Biochemist: The target is a DUF167 family protein from Pedomonas: MNAAAPRSEAGLRVSVRVTPKGGRDAITGASRDEAGQCRLTLKVSAPPAEGAANAAVVALIAKTFQVSKSRVSMLRGDTAREKLLLIEGDMKALEDRFAELERSSS

The starting nanobody, numbered sequentially along its chain: QVQLVETGGGLVQAGGSLRLSCAASGRTSSIEAMAWFRQAPGTEREFVALIWWDGDTNYADSVKGRFVISRDNDKNMAYLQMNSLKSEDTAIYYCGALVAGSVSSTGLSRLKIYWGQGTQVTVSS

The predicted pose of the binder on its target:
Amino acid sequence: MNAAAPRSEAGLRVSVRVTPKGGRDAITGASRDEAGQCRLTLKVSAPPAEGAANAAVVALIAKTFQVSKSRVSMLRGDTAREKLLLIEGDMKALEDRFAELERSSS
Amino acid sequence: QVQLVETGGGLVQAGGSLRLSCAASGRTSSIEAMAWFRQAPGTEREFVALIWWDGDTNYADSVKGRFVISRDNDKNMAYLQMNSLKSEDTAIYYCGALVAGSVSSTGLSRLKIYWGQGTQVTVSS
């Protein structure tokens, strides 16, 4: 019997701005806009070419929010430095993690 | 609430084509985007393609150039045209509808996601 992954009914919408810098992949900032959309700035060492940078972004976000990579979907901006992501998971846990990042950025 | 029904799955030979359809009903005016995900046995569900209400699209790297997502807003339909099919494309394909959710008590924006029941696509070599 196939036990499909639990169906998510909500997700966190996150805008990310990717900076092409060397060094370790990292979240470099977190804030929210006036509509409540989460915003992250991050750096990845992978070249900004679509495939490599996008994979690095997904991996970093999944690690940061402690979800599997399959829970992170790129909704818009696959060829742009500004990307929109969907993160599925326990919404309280996701929101708490973002708040921690936001506090660290202020 | 939104209900989604996928159709168009089936068996197809490698190199062939197949077109999936997703019919949305209910509060369809609130849908911001429609998407396709897929899940092969023993794997987690993966993103395939998404189309926004304004027509903007996004695709997983594994399907770019082979799959085309489209929508008919008048009929509340989304379609996935799958060309040059490979055995790796074998999966259950799920339609998803993304609706802006309310702002949470923390003030953060959410997306609500409605899922269909899935349609099987099998690509034989």

Structural biologist: Every structure and outcome here is a prediction, with no measured affinity behind it.

Biochemist: The first round swaps Gly107Ala in the binder's CDR3. What happens?

Structural biologist: It ranks far lower, so the starting design remains the running best. Gly107 only grazes target Arg32 and Gly36, yet with alanine the binder cannot be placed reliably. Perhaps the loop needs glycine's backbone freedom.

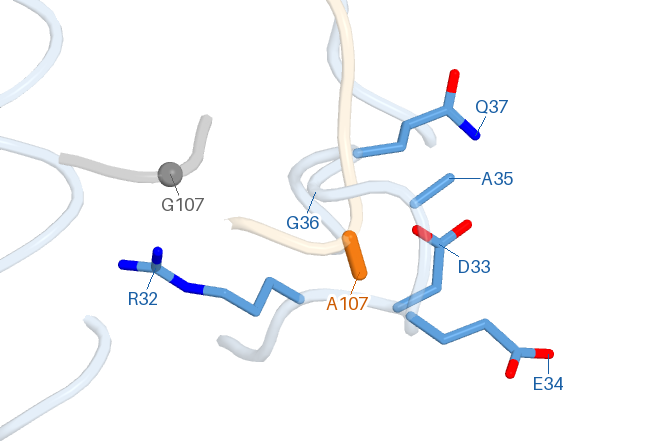
Gly107Ala overlaid on the earlier pose near target Arg32 and Gly36, with the old residue gray, the new orange and the target blue. These views use one predicted model apiece and draw its polar contacts as dashes; some don't hold up in repeat predictions, and the text doesn't count them.

Biochemist: What about Glu32Asp in CDR1, Asp54Ala in CDR2 and Leu111Phe in CDR3?

Structural biologist: They are predicted to be highly deleterious. Beforehand, Glu32 and Asp54 form salt bridges with target Arg13 and Arg76, while Leu111 lies against target Arg13 and Leu86. The variant has no trustworthy pose, and no single swap can be blamed.

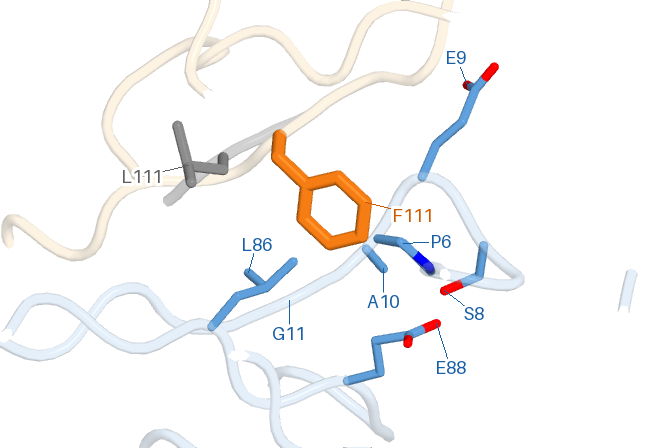
Leu111Phe with target Ala10, Gly11 and Leu86.

Biochemist: And Asn58Asp in CDR2, with Ser104Val and Leu108Phe in CDR3?

Structural biologist: Far inferior by the score, with no dependable docking. Asn58 normally hydrogen-bonds to the target's Met74 backbone and Ser104 to its Glu95, while Leu108 nestles among target Arg32, Cys38, Glu95 and Phe98. Valine lacks serine's hydroxyl, which is one possible cost among several.

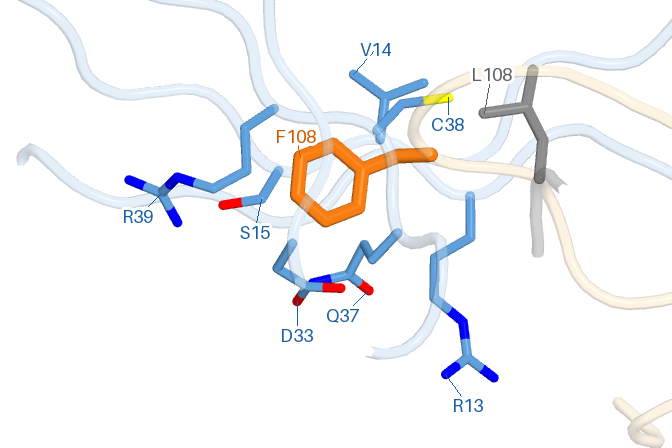
Leu108Phe overlaid on the earlier pose near target Arg13, Gln37 and Cys38.

Biochemist: How do Val99Thr, Gly107Arg and Ile113Val, all in CDR3, fare?

Structural biologist: They rank much lower, and the binding mode becomes uncertain. In the running best, Val99 has no lasting target contact, and Ile113 pairs backbones with target Glu9 and touches Leu86 and Glu88. Replacing Gly107 may suffice to explain this, given the alanine result.

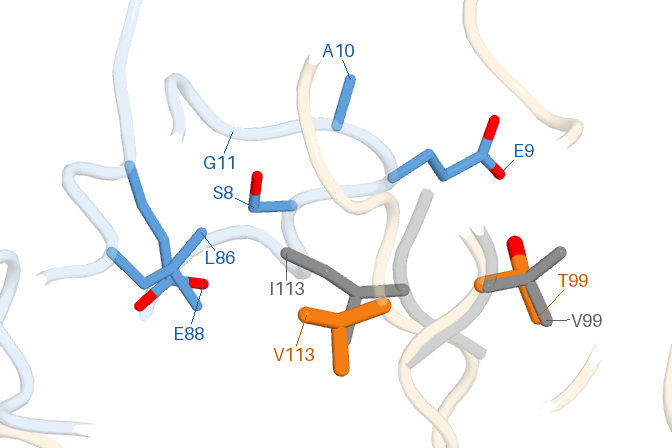
Ile113Val and Val99Thr overlaid on the earlier pose, with target Glu9, Leu86 and Glu88.

Biochemist: What does Trp52Glu do in CDR2?

Structural biologist: It is predicted to be very harmful. Tryptophan hydrogen-bonds to the target's Leu75 backbone and covers Leu75, Arg76 and Leu84. Glutamate trades all that for a salt bridge to target Arg76, while the binder's Asp54 and Asp56 lose theirs. This largely hydrophobic patch seems to need a broad ring more than another charge.

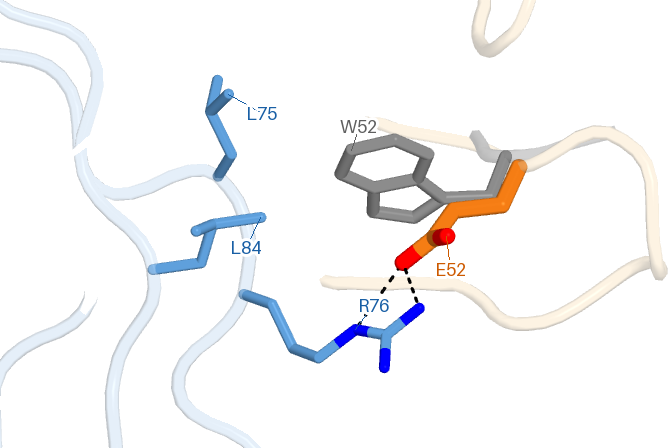
Trp52Glu with target Leu75, Arg76 and Leu84.

Biochemist: Next come Asp56Val in CDR2, and Val103Tyr and Leu111Ala in CDR3.

Structural biologist: That combination ranks far lower. Val56 touches target Arg76 but cannot keep the salt bridge, and Tyr103, like valine, merely brushes target Ala35. Ala111 retains the backbone hydrogen bond to target Gly11 but falls short of Leu86. The binder's Phe47 and Leu98 also lose their packing, so the damage may be shared.

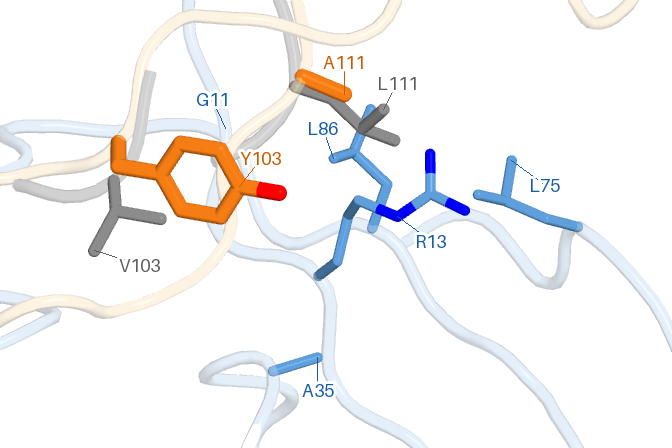
Leu111Ala and Val103Tyr with target Gly11, Arg13, Ala35 and Leu86.

Biochemist: And Arg110Tyr, in CDR3?

Structural biologist: It is predicted to be beneficial and becomes the running best. Arginine touches target Met91 and forms a salt bridge with Glu95. Tyrosine gives up the bridge but rests on both Met91 and Ala10, while the binder's Thr106 gains a hydrogen bond to target Glu95. I infer that the ring suits this nonpolar spot, with a neighbor helping to satisfy the glutamate.

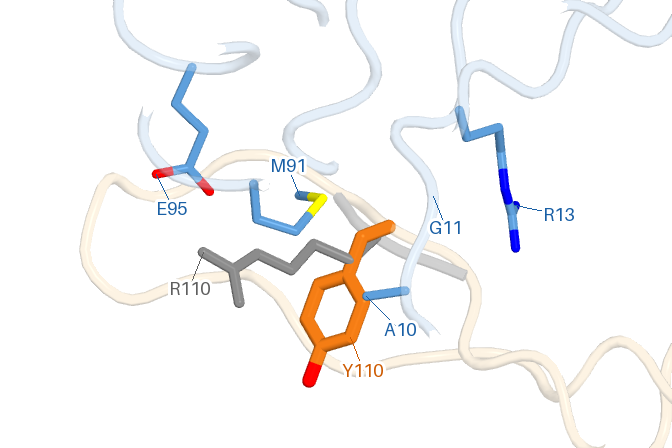
Arg110Tyr with target Ala10, Met91 and Glu95.

Biochemist: With Tyr110 in place, what of Thr106Gln, Ser109Tyr and Leu111Ile in CDR3?

Structural biologist: They are predicted to be neutral and are not kept. Gln106 preserves the hydrogen bonds to target Arg32 and Glu95, Tyr109 the backbone pairing with target Gly36, and Ile111 the contacts with target Gly11, Arg13 and Leu86. Backbone bonds can survive side-chain changes, which may explain the tolerance.

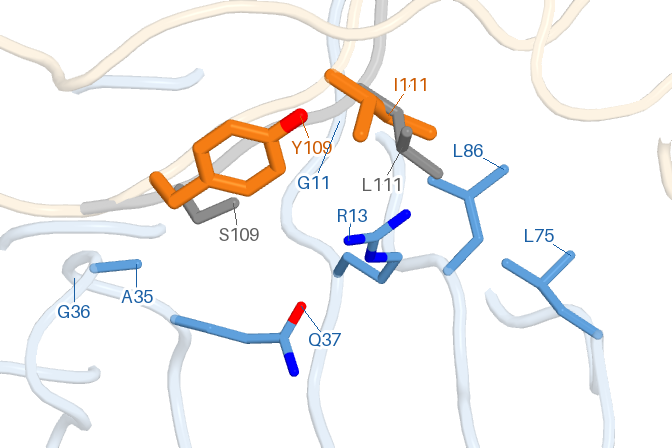
Leu111Ile and Ser109Tyr with target Gly11, Arg13, Gly36 and Leu86.

Biochemist: What about Leu111His alone?

Structural biologist: By the score it is greatly inferior. Histidine keeps the backbone bond to target Gly11 and the contact with Arg13, but loses Leu86. A polar ring is probably a poor substitute for hydrophobic packing there, even though the binder's Ser109 gains a backbone bond to target Arg13.

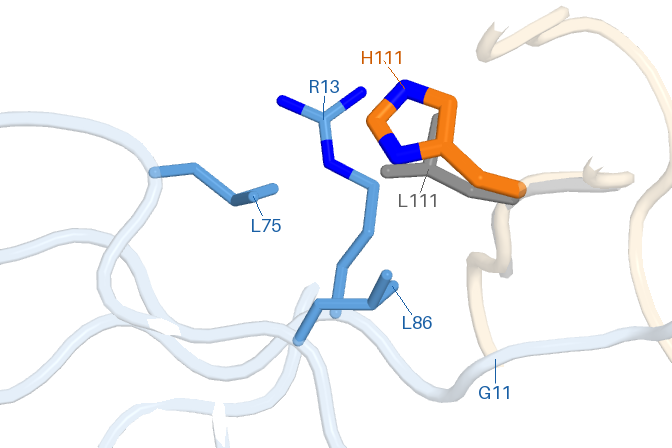
Leu111His with target Gly11, Arg13 and Leu86.

Biochemist: And Glu32Ile alone, in CDR1?

Structural biologist: That is predicted to be strongly deleterious. Isoleucine cannot replace the salt bridge to target Arg13, and no convincing complex emerges. The charge pair may anchor the binder. The earlier aspartate kept the charge with less reach, but came with other swaps.

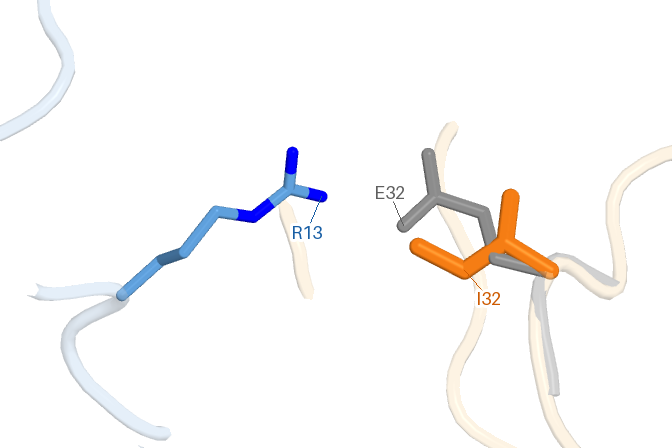
Glu32Ile overlaid on the earlier pose beside target Arg13.

Biochemist: How about three neighbors in CDR3: Leu111Val, Lys112Asn and Ile113Thr?

Structural biologist: They rank far below the running best, leaving the pose unresolved. Lys112 hardly meets target Glu9, but Leu111 and Ile113 both press on target Leu86. Smaller or more polar replacements could leave that leucine poorly covered.

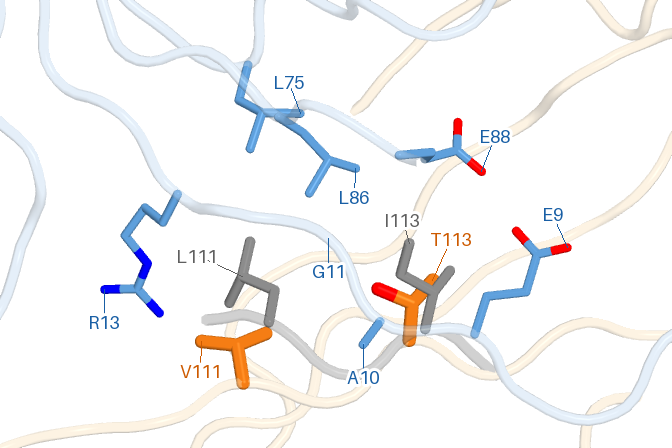
Leu111Val and Ile113Thr overlaid on the earlier pose near target Glu9, Gly11 and Leu86.

Biochemist: What follows from Asn58Gln in CDR2, with Leu108Val and Tyr114Leu in CDR3?

Structural biologist: This set is superior by the score and takes over as the running best. The hydrogen bond from binder position 58 moves from the target's Met74 backbone to Leu75. Val108 keeps target Leu12, Cys38 and Glu95 but releases Arg32 and Phe98, and Leu114 leaves target Ser8.

The pose also shifts. In the binder's framework, Phe37 and Arg45 engage the target's N-terminus, Arg45 escapes the like-charged target Arg71, and Glu44 loses hydrogen bonds to target Ser68 and Ser70. No one swap can take the credit.

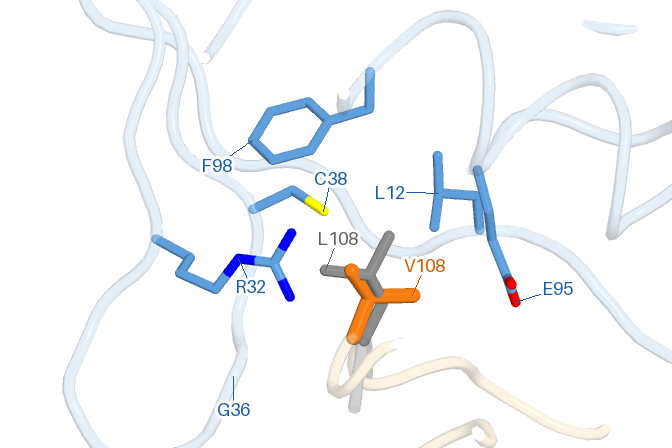
Leu108Val with target Leu12, Arg32, Cys38, Glu95 and Phe98.

Biochemist: Suppose two of those are reversed, Gln58Asn and Val108Leu, alongside Ile113Val?

Structural biologist: The design ranks lower, so Gln58 and Val108 stay. Asn58 and Leu108 recover their earlier hydrogen bond and packing, respectively, and the framework lets go of the target's N-terminus. Val113 keeps its backbone bond to target Glu9 but loses isoleucine's packing against target Pro6, Glu9, Ala10 and Leu86. Either that loss or the reversals could be responsible.

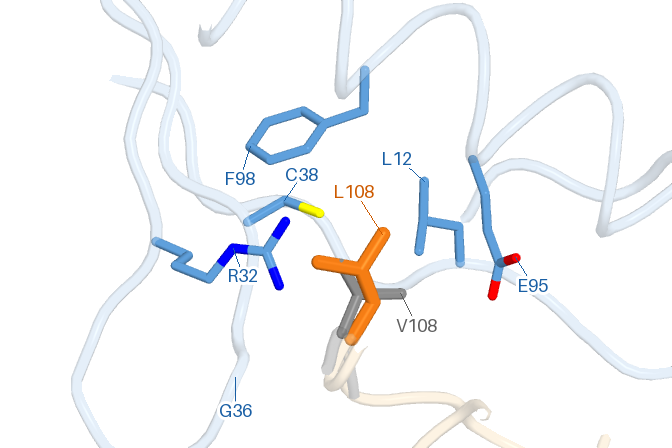
Val108Leu with target Leu12, Arg32, Cys38, Glu95 and Phe98.

Biochemist: What about Asp54Arg in CDR2, plus Thr106Arg and Leu111Ile in CDR3?

Structural biologist: They are predicted to be severely harmful, and no reliable pose remains. The new arginines replace residues bonded to target Arg76 and Arg32, so repulsion is plausible. Isoleucine at binder position 111 was tolerated in another combination, making it a weaker suspect.

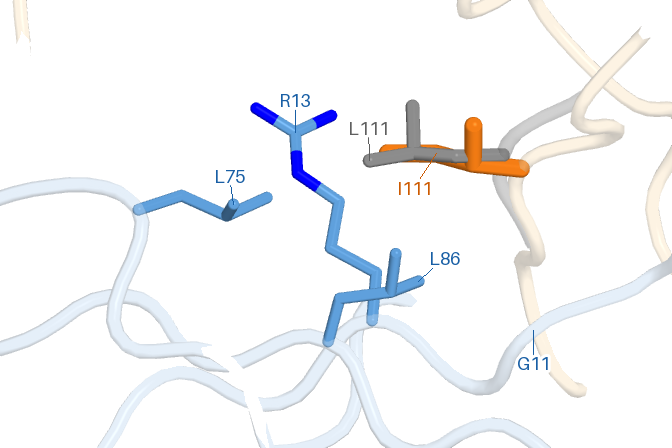
Leu111Ile with target Gly11, Arg13, Leu75 and Leu86.

Biochemist: And Gln58Asn with Ser109Asp and Leu111Val?

Structural biologist: These rank much lower. Asp109 gains a salt bridge to target Arg13, but Val111 loses its packing against target Arg13 and Leu86. Asn58 returns to the target's Met74 backbone, and the pose shifts off the target's N-terminus. The new charge pair apparently cannot offset the other changes.

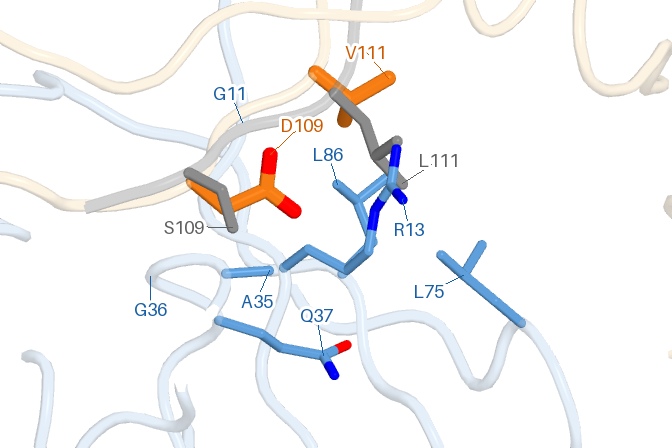
Leu111Val and Ser109Asp with target Gly11, Arg13, Gly36 and Leu86.

Biochemist: How do Tyr110Leu, Lys112Tyr and Ile113Val in CDR3 compare?

Structural biologist: They are far inferior by the score, and the binder's placement is doubtful. The swaps remove the ring lying on target Ala10 and Met91, shorten a side chain reaching target Leu86, and put an aromatic where Lys112 only skims target Glu9 and Ala10. Their effects cannot be separated.

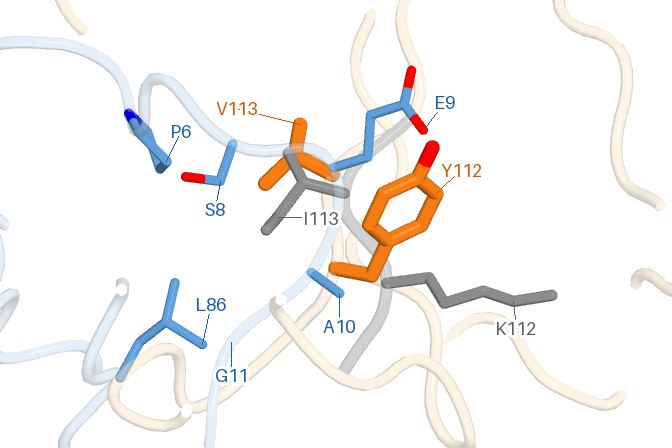
Ile113Val and Lys112Tyr overlaid on the earlier pose near target Glu9, Ala10 and Leu86.

Biochemist: What does Val99Thr do by itself?

Structural biologist: It is predicted to be highly deleterious. Neither residue contacts the target consistently, so the contacts offer no explanation. Valine might support the fold of CDR3, but that is conjecture.

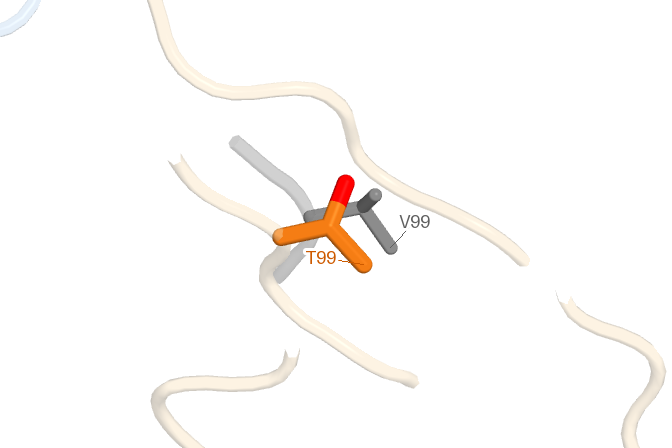
Val99Thr, with no target residue close enough to draw.

Biochemist: And Trp53Arg and Asp54Ser in CDR2, with Leu111Phe in CDR3?

Structural biologist: Together they are predicted to be helpful, giving a new running best. Binder position 53 makes no stable target contact either way, and Ser54 gives up the salt bridge to target Arg76. Phe111 keeps target Gly11, Arg13 and Leu86 and extends to Leu75 and Leu84. The pose shifts off the target's N-terminus, restoring the binder's Glu44 bonds to target Ser68 and Ser70.

Wider hydrophobic coverage is an appealing explanation, but Leu111Phe is never tested alone, and it ranked far lower with Glu32Asp and Asp54Ala.

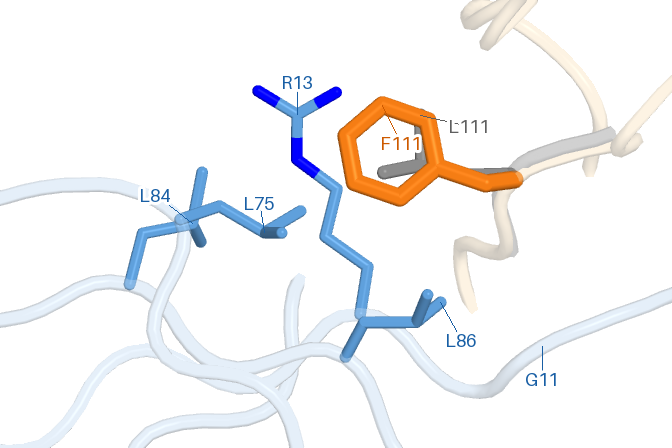
Leu111Phe with target Gly11, Arg13, Leu75, Leu84 and Leu86.

Biochemist: Which design is best overall?

Structural biologist: That last one, which ranks far higher than the start and has a confidently predicted interface. It carries Trp53Arg, Asp54Ser, Asn58Gln, Leu108Val, Arg110Tyr, Leu111Phe and Tyr114Leu: QVQLVETGGGLVQAGGSLRLSCAASGRTSSIEAMAWFRQAPGTEREFVALIWRSGDTQYADSVKGRFVISRDNDKNMAYLQMNSLKSEDTAIYYCGALVAGSVSSTGVSYFKILWGQGTQVTVSS

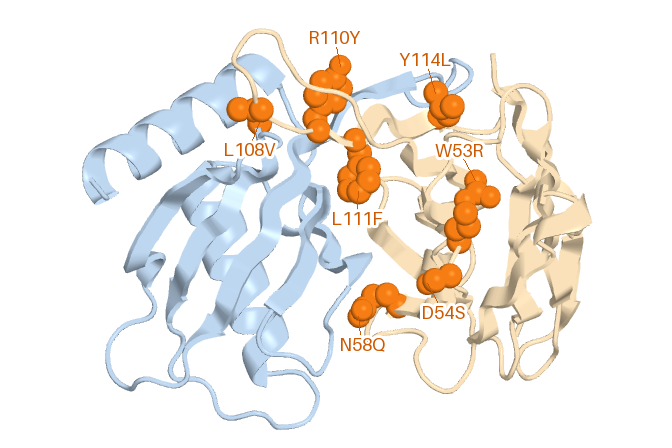
The final complex, target pale blue and binder pale orange, with side chains that differ from the start as orange spheres.

Biochemist: So what does this target want from a binder?

Structural biologist: The predictions favor hydrophobic cover over the target's Leu75, Leu84 and Leu86, supplied by tryptophan at binder position 52, a large nonpolar residue at 111 and isoleucine at 113. Tyrosine at 110 suits target Ala10 and Met91. Gln58 and Val108 belong to the best design, though their individual worth is unknown.

Around that core, they favor binder Glu32 opposite target Arg13, hydrogen-bond donors at 104 and 106 for target Glu95, and backbone pairing from binder residues 109, 111 and 113 to target Gly36, Gly11 and Glu9.

They argue against replacing the binder's Gly107 or Val99, however little these touch the target, and against small or polar residues at 111. Arginines facing the target's arginines also look risky. Above all, they discourage trading hydrophobic packing for a salt bridge: both rounds that do so rank far lower.